The target is a metal-binding protein from Pseudomonadota.

Target sequence: MHRRTLIAAALAVPFAGLARAQGADAPAITVFKDPNCGCCSGWVAHMRDAGFDVEARDVAPDALQAVKVEAGVAPDMASCHTALVGDYVVEGHVPAEDVRRLLDERPEALGLAVPGMPVGSPGMEMGGRVDPYEVKLLTASGAETFARHG

Starting binder sequence: GRMMELKRRLRELIPIMKAKEEKMKKEDEEIAKEYKKGINLANDMVYYPDSIEELENFIEFVEDFIANH

Structure prediction before any mutation:
Amino acid sequence: MHRRTLIAAALAVPFAGLARAQGADAPAITVFKDPNCGCCSGWVAHMRDAGFDVEARDVAPDALQAVKVEAGVAPDMASCHTALVGDYVVEGHVPAEDVRRLLDERPEALGLAVPGMPVGSPGMEMGGRVDPYEVKLLTASGAETFARHG
Amino acid sequence: GRMMELKRRLRELIPIMKAKEEKMKKEDEEIAKEYKKGINLANDMVYYPDSIEELENFIEFVEDFIANH
Repeated sequence: MHRRTLIAAALAVPFAGLARAQGADAPAITVFKDPNCGCCSGWVAHMRDAGFDVEARDVAPDALQAVKVEAGVAPDMASCHTALVGDYVVEGHVPAEDVRRLLDERPEALGLAVPGMPVGSPGMEMGGRVDPYEVKLLTASGAETFARHG
Repeated sequence: GRMMELKRRLRELIPIMKAKEEKMKKEDEEIAKEYKKGINLANDMVYYPDSIEELENFIEFVEDFIANH
């Protein structure tokens, strides 16, 4: 058994997120979403393609609402999924580049949000259209613009 | 209110997009894929929190897409 595992090294590489992430530097994300949310799944794929180590957790709508309340996401900042990235909350269809900038800069904040589901944001693509939207930085004094897209 | 009206209008576009998707599977597979994305987005936007402006913009885009494809 053990010696046949030979695998050990080589074959294990293709399986674990190890091969994809090369392990060491992939930031971890936990995403809470409704199992039937198509745009949420699209965002998960976007973040995985950008090199994040994403664990998606399907939860019922009431449980998702409880996650948002516990995380401190105000109703006017809410979207269809809520993610945790390090000590930050990332609410909604936030582009990977802005999550990376958040982690590089590490501002004093709750995290980032893209309220709602703007067309063209990651996971909301149709026909190449990108409506203007803002990524909000959620601070103790309120929401402020972190990035603009579209 | 206005939000409920917009979600009702968006719901009405879903079967139209489904008929278009089915037609386009034979005529232009890339357009059929875009209709499938539109159907999925519409279902999500009807169900989850959204804004009046986002719904208005999406409905306008979908109506225009249907008219041109």

All structures and changes in binding described here are computational predictions, and none has been confirmed by measurement.

## Variant 1: Lys37 and Glu54

Applied to the starting design, which is the initial baseline, lysine 37 to tyrosine and glutamate 54 to valine are predicted to disfavor binding strongly. In the baseline, Lys37 on helix 2 only grazes target Glu125, whereas Glu54 on helix 3 rests against target Gly116 and Met117 and hydrogen-bonds to the Met117 backbone. A valine side chain cannot form that bond, which may contribute, but the variant cannot be placed reliably on the target and neither substitution is tested alone. Both are discarded.

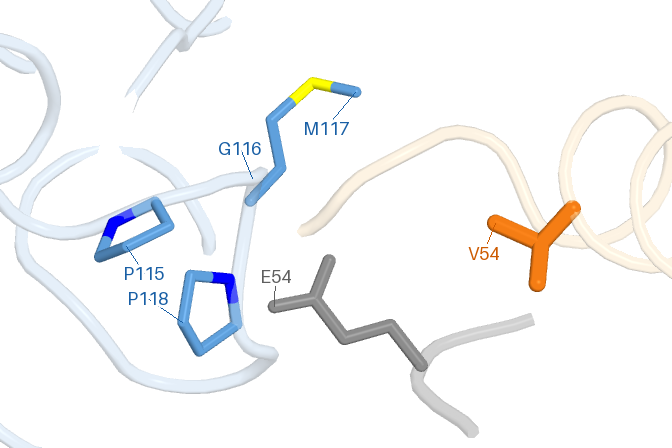
Glutamate 54 to valine, overlaid on the baseline pose, with the old side chain in gray, the new one in orange and target Pro115 through Pro118 in blue. Throughout, dashed lines are the polar contacts of just the one model drawn; the discussion ignores those that don't recur across predictions.

## Variant 2: Gly38 and Phe65

Glycine 38 to asparagine, together with phenylalanine 65 to glutamate, greatly weakens predicted binding. Both binder positions adjoin target Met126, which Gly38 brushes and Phe65 lies against. No dependable bound structure emerges, but polar and charged groups are plausibly poor neighbors for this nonpolar side chain. The baseline stands.

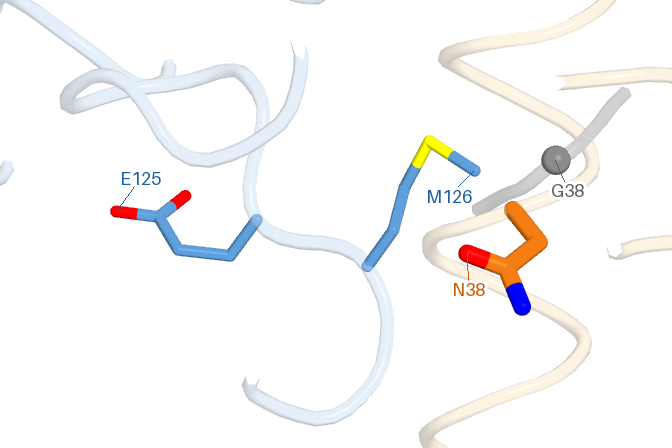
Glycine 38 to asparagine, beside target Glu125 and Met126.

## Variant 3: Gly38 and Tyr48

Relative to the baseline, glycine 38 to leucine and tyrosine 48 to serine make the modelled interaction much weaker. Tyr48, in a binder loop, covers target Asp34, Cys37, Cys80 and Met117, a surface too broad for serine, and leucine may crowd the space beside target Met126. The variant's binding mode is uncertain, so either explanation is tentative. Neither substitution is kept.

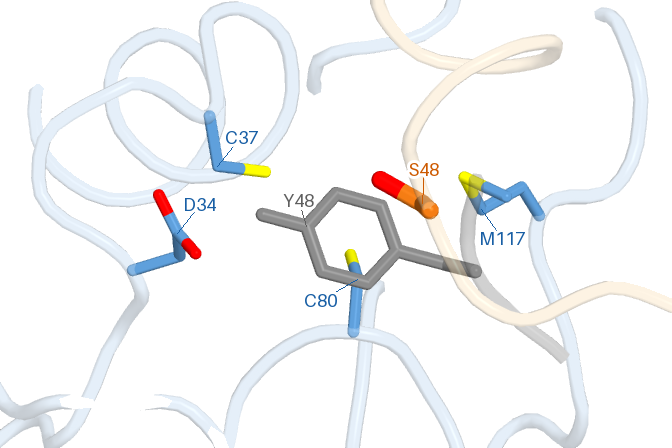
Tyrosine 48 to serine, with target Asp34, Cys37, Cys80 and Met117.

## Variant 4: Glu54 and Phe61

Introduced into the binder, glutamate 54 to glutamine and phenylalanine 61 to leucine give a greatly improved predicted affinity. Gln54 retains the glutamate's contacts, reaches target Pro118 and adds a hydrogen bond to the backbone of target Pro115, probably because an amide can donate to a carbonyl where a carboxylate cannot. Leu61, further along helix 3, still meets target Met126 and Arg129 and adds Val119.

Elsewhere, binder Asn57 gains a hydrogen bond to target Asp131, Glu60 a salt bridge with target Arg129, and Leu41 a contact with target Cys39, while Phe58 leaves target Met126. The benefit cannot be divided between the two substitutions, and both enter the new baseline.

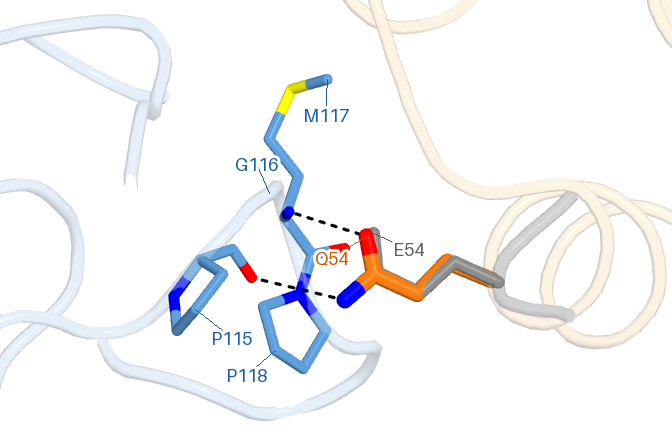
Glutamate 54 to glutamine, with target Pro115, Gly116, Met117 and Pro118.

## Variant 5: Asp44 and Glu60

The computed effect of aspartate 44 to tyrosine and glutamate 60 to glutamine on binding is strongly negative. Asp44, on helix 2, hydrogen-bonds to the backbone of target Gly38 and Cys39. Tyrosine touches more of the target but forfeits those bonds, and binder Met45 separates from target Met124. Neutral Gln60 also gives up the salt bridge with target Arg129. Either polar loss could matter, and the pair is rejected.

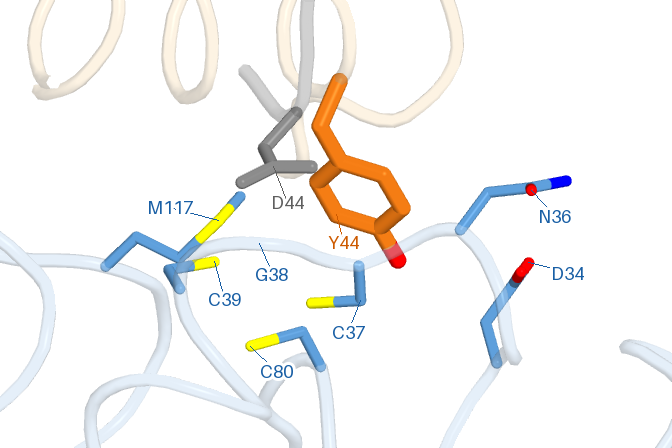
Aspartate 44 to tyrosine, among target residues including Cys37, Gly38 and Cys39.

## Variant 6: Phe65

The phenylalanine 65 to leucine variant is expected to bind about as well as the baseline. The ring, on helix 3, lies against target Met126 and Gly127, whereas leucine scarcely reaches Met126. Binder Leu41 and Phe58 now contact that methionine, which may compensate. Phe65 is retained.

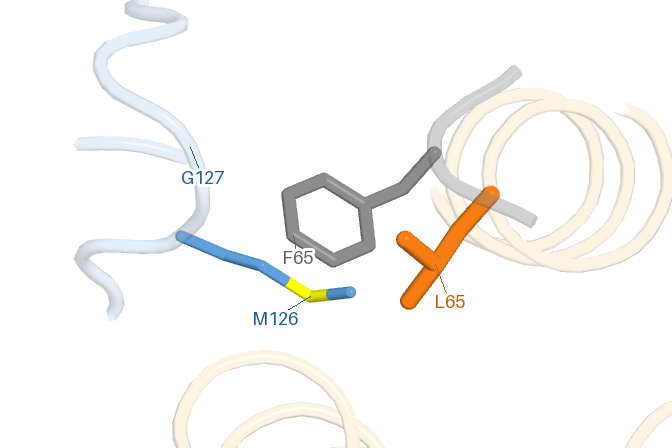
Phenylalanine 65 to leucine, beside target Met126 and Gly127.

## Variant 7: Asn57 and Leu61

Applied to the baseline, asparagine 57 to glutamine and leucine 61 to phenylalanine disfavor predicted binding. Gln57 still touches target Asp131 but lacks the asparagine's hydrogen bonds to Asp131 and Arg129. The restored Phe61 loses target Val119, and the salt bridge from binder Glu60 to target Arg129 disappears. Larger side chains may fit this loop less closely, although their separate effects are unknown. The baseline is unchanged.

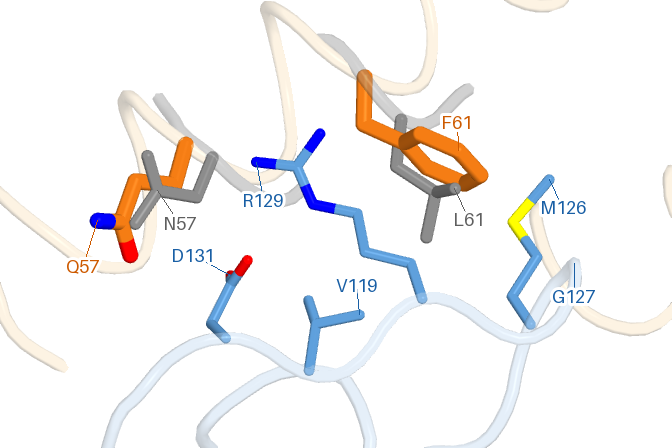
Leucine 61 to phenylalanine and asparagine 57 to glutamine, near target Val119, Met126, Arg129 and Asp131.

## Variant 8: Tyr47

Tyrosine 47 to leucine has essentially no effect on predicted binding. Tyr47, at the end of helix 2, only skims target Asp34 and Pro61, and leucine makes no persistent contact, so there appears to be little to lose. Binder Asp50 also leaves target Met117 without evident cost. The substitution is not adopted.

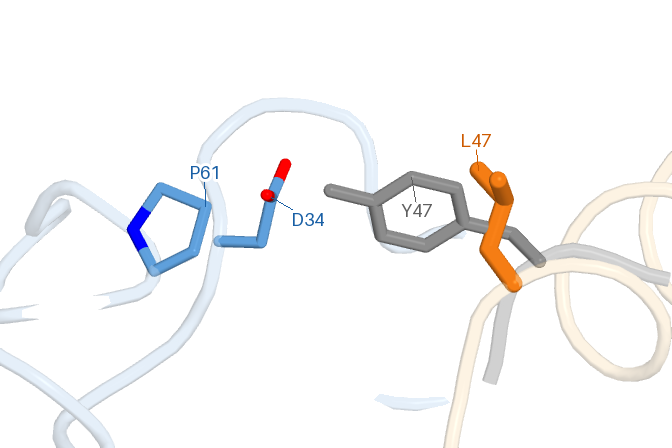
Tyrosine 47 to leucine, with target Asp34 and Pro61.

## Variant 9: Tyr48

Relative to the baseline, tyrosine 48 to histidine makes the computed interaction weaker. Tyrosine here contacts target Asp34, Cys37 and Cys80, while histidine exchanges Cys37 for Met117. The smaller, more polar ring may be a poorer match for this sulfur-rich patch, and Tyr48 stays.

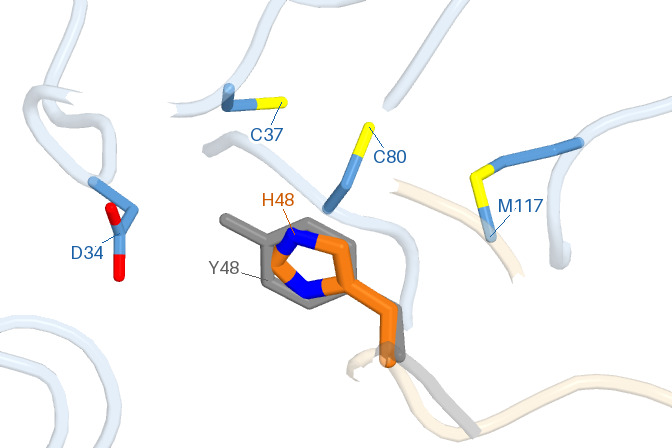
Tyrosine 48 to histidine, with target Asp34, Cys37, Cys80 and Met117.

## Variant 10: Asp44

Introduced alone, aspartate 44 to tryptophan compromises the predicted affinity. The indole spreads over target Asp34, Asn36, Cys37, Cys39 and Cys80, but the hydrogen bonds to the Gly38 and Cys39 backbone are gone. As with tyrosine, binder Met45 loses target Met124 and binder Tyr48 loses target Cys37. Added bulk apparently disturbs its neighbors without replacing the polar anchor, so Asp44 remains.

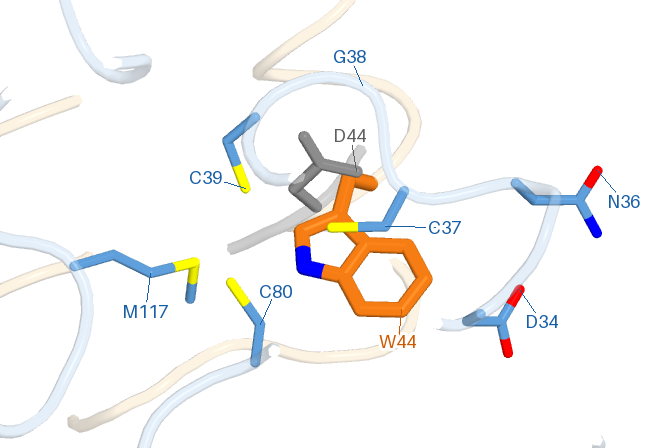
Aspartate 44 to tryptophan, among target residues including Asn36, Gly38, Cys39 and Cys80.

## Variant 11: Tyr47 and Tyr48

The modelled effect of tyrosine 47 to lysine and tyrosine 48 to methionine on binding is neutral. Lys47 remains peripheral, just reaching target Asn36. Met48 keeps target Cys80 and trades Asp34 and Cys37 for Met117. Since histidine also loses Cys37, that contact alone does not explain the different outcomes. Methionine's nonpolar character may suit the patch, though Lys47 could contribute. Neither is carried forward.

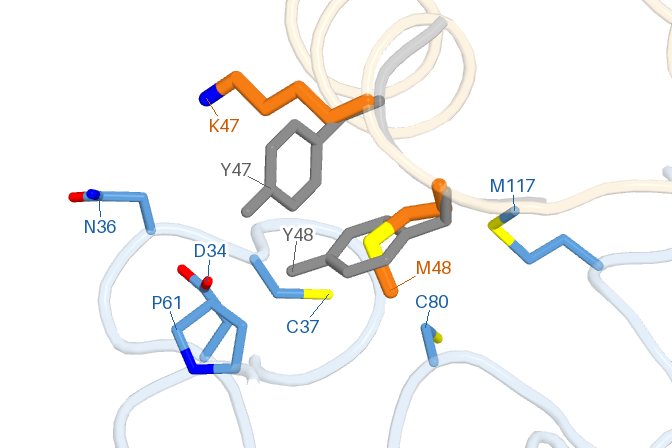
Tyrosine 48 to methionine and tyrosine 47 to lysine, near target Asp34, Asn36, Cys80 and Met117.

## Variant 12: Tyr47

The tyrosine 47 to tryptophan variant is predicted to bind about as well as the baseline. The larger ring loses the marginal contacts with target Asp34 and Pro61 and finds no stable replacement. A new hydrogen bond from binder Tyr48 to target Asp34 brings no clear advantage, and the baseline holds.

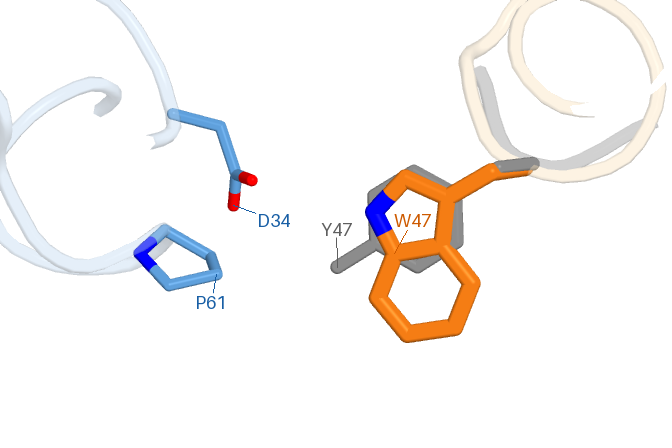
Tyrosine 47 to tryptophan, with target Asp34 and Pro61.

## Variant 13: Asn40

Applied to the baseline, asparagine 40 to methionine favors predicted binding. Asn40, on helix 2, has no lasting contact, whereas the longer methionine settles against target Gly38. Glycine leaves its backbone accessible, and covering it with a flexible nonpolar side chain plausibly extends the interface. Binder Lys37 also gains a hydrogen bond to the backbone of target Glu125, although Asn57 loses one to target Arg129. Met40 joins the baseline.

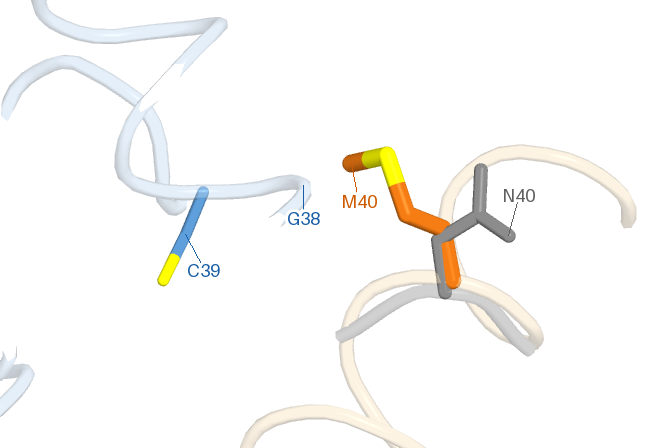
Asparagine 40 to methionine, beside target Gly38 and Cys39.

## Variant 14: Tyr47 and Asp50

Tyrosine 47 to arginine, combined with aspartate 50 to alanine, improves computed binding. The direct contacts do not explain this: Arg47 only brushes target Asn36, and Ala50, in the loop, touches target Met117 less than aspartate does. The benefit may be indirect, since binder Asp44, Tyr48 and Pro49 gain contacts with target Cys37, Met117 and Ala78, respectively. Both substitutions are carried forward, with their individual contributions unresolved.

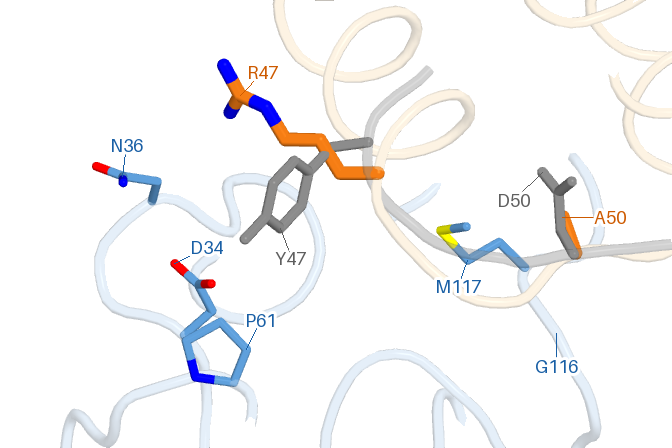
Aspartate 50 to alanine and tyrosine 47 to arginine, near target Asp34, Asn36, Gly116 and Met117.

## Variant 15: Glu34

Relative to the new baseline, glutamate 34 to leucine makes the predicted interaction neither stronger nor weaker. On helix 2, a hydrogen bond to the backbone of target Gly127 gives way to glancing contact with Met126 and Gly127. That bond may be dispensable, or offset by the one that binder Asn57 regains with target Arg129. Glu34 is kept.

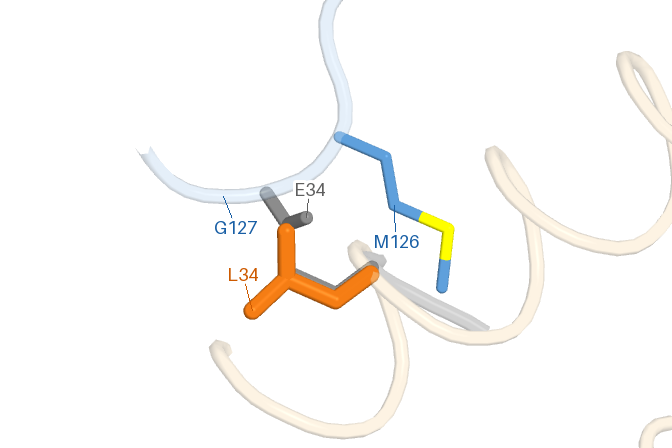
Glutamate 34 to leucine, beside target Met126 and Gly127.

## Variant 16: Asp44 and Pro49

Introduced together, aspartate 44 to phenylalanine and proline 49 to serine severely compromise the expected affinity. Once more, an aromatic ring removes the hydrogen bonds to target Gly38 and Cys39, and binder Met45 loses target Met124. Serine also lacks the proline's contacts with target Ala78 and Ser79 and may loosen the binder loop. A new salt bridge from binder Arg47 to target Asp34 is evidently insufficient, and both substitutions are discarded.

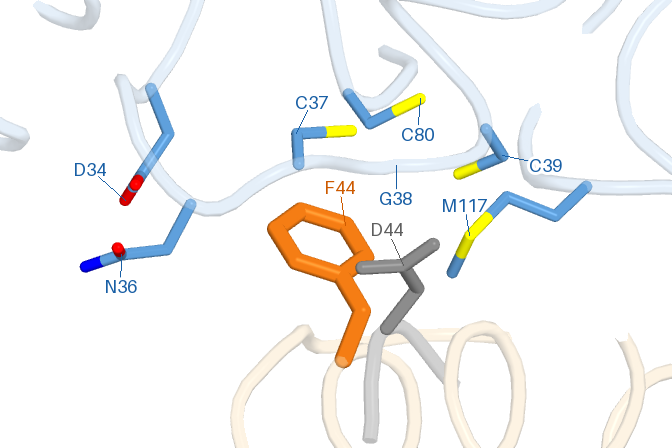
Aspartate 44 to phenylalanine, among target residues including Asp34, Gly38 and Cys39.

## Variant 17: Lys37

The predicted effect of lysine 37 to glutamine on binding is neutral. Glutamine preserves the hydrogen bond to the backbone of target Glu125 but cannot form the salt bridge with its side chain, suggesting that the charge pairing adds little. Lys37 stays in the baseline.

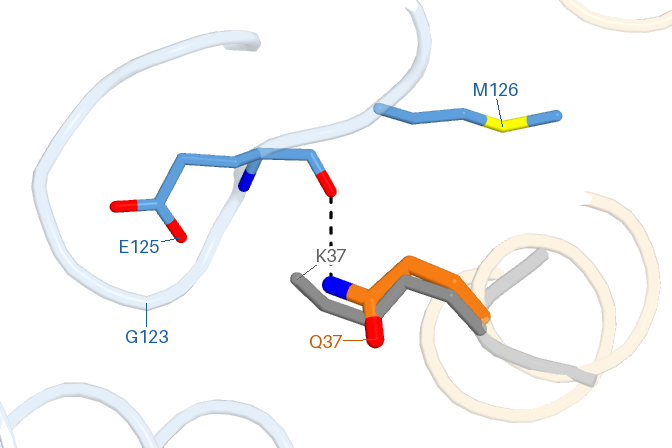
Lysine 37 to glutamine, with target Gly123, Glu125 and Met126.

## The resulting design

The best design combines Met40, Arg47, Ala50, Gln54 and Leu61. Its interface is modelled with confidence, and it is predicted to bind far better than the starting design.

Final binder sequence: GRMMELKRRLRELIPIMKAKEEKMKKEDEEIAKEYKKGIMLANDMVRYPASIEQLENFIELVEDFIANH

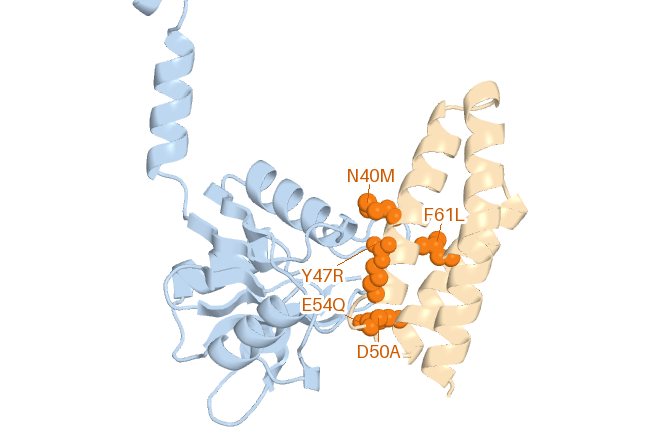
The final complex, with the target in pale blue, the binder in pale orange and side chains that differ from the start as orange spheres.

The predictions favor a binder that pairs hydrogen bonds to the target's backbone with nonpolar cover for its methionines and cysteines. The apparent polar anchors are aspartate at binder position 44, facing target Gly38 and Cys39, and glutamine at 54, facing target Pro115 and Met117. Around them, binder Met40 covers target Gly38, Leu41 and Met45 meet target Met124, and Phe58, Leu61 and Phe65 line target Val119 and Met126. Binder position 48 suits tyrosine, or possibly methionine, with proline beside it, while Asn57 and Glu60 complement target Asp131 and Arg129.

Binder position 47 tolerates varied side chains, and leucine at 34 or 65 and glutamine at 37 carry little predicted cost. The clearest choices to avoid are aromatic residues at 44, despite their broader contact, and histidine at 48. Tyrosine at 37, larger residues at 38, serine at 48 or 49, valine at 54, glutamine at 57 or 60, phenylalanine at 61 and glutamate at 65 are also suspect, although the evidence comes only from paired substitutions.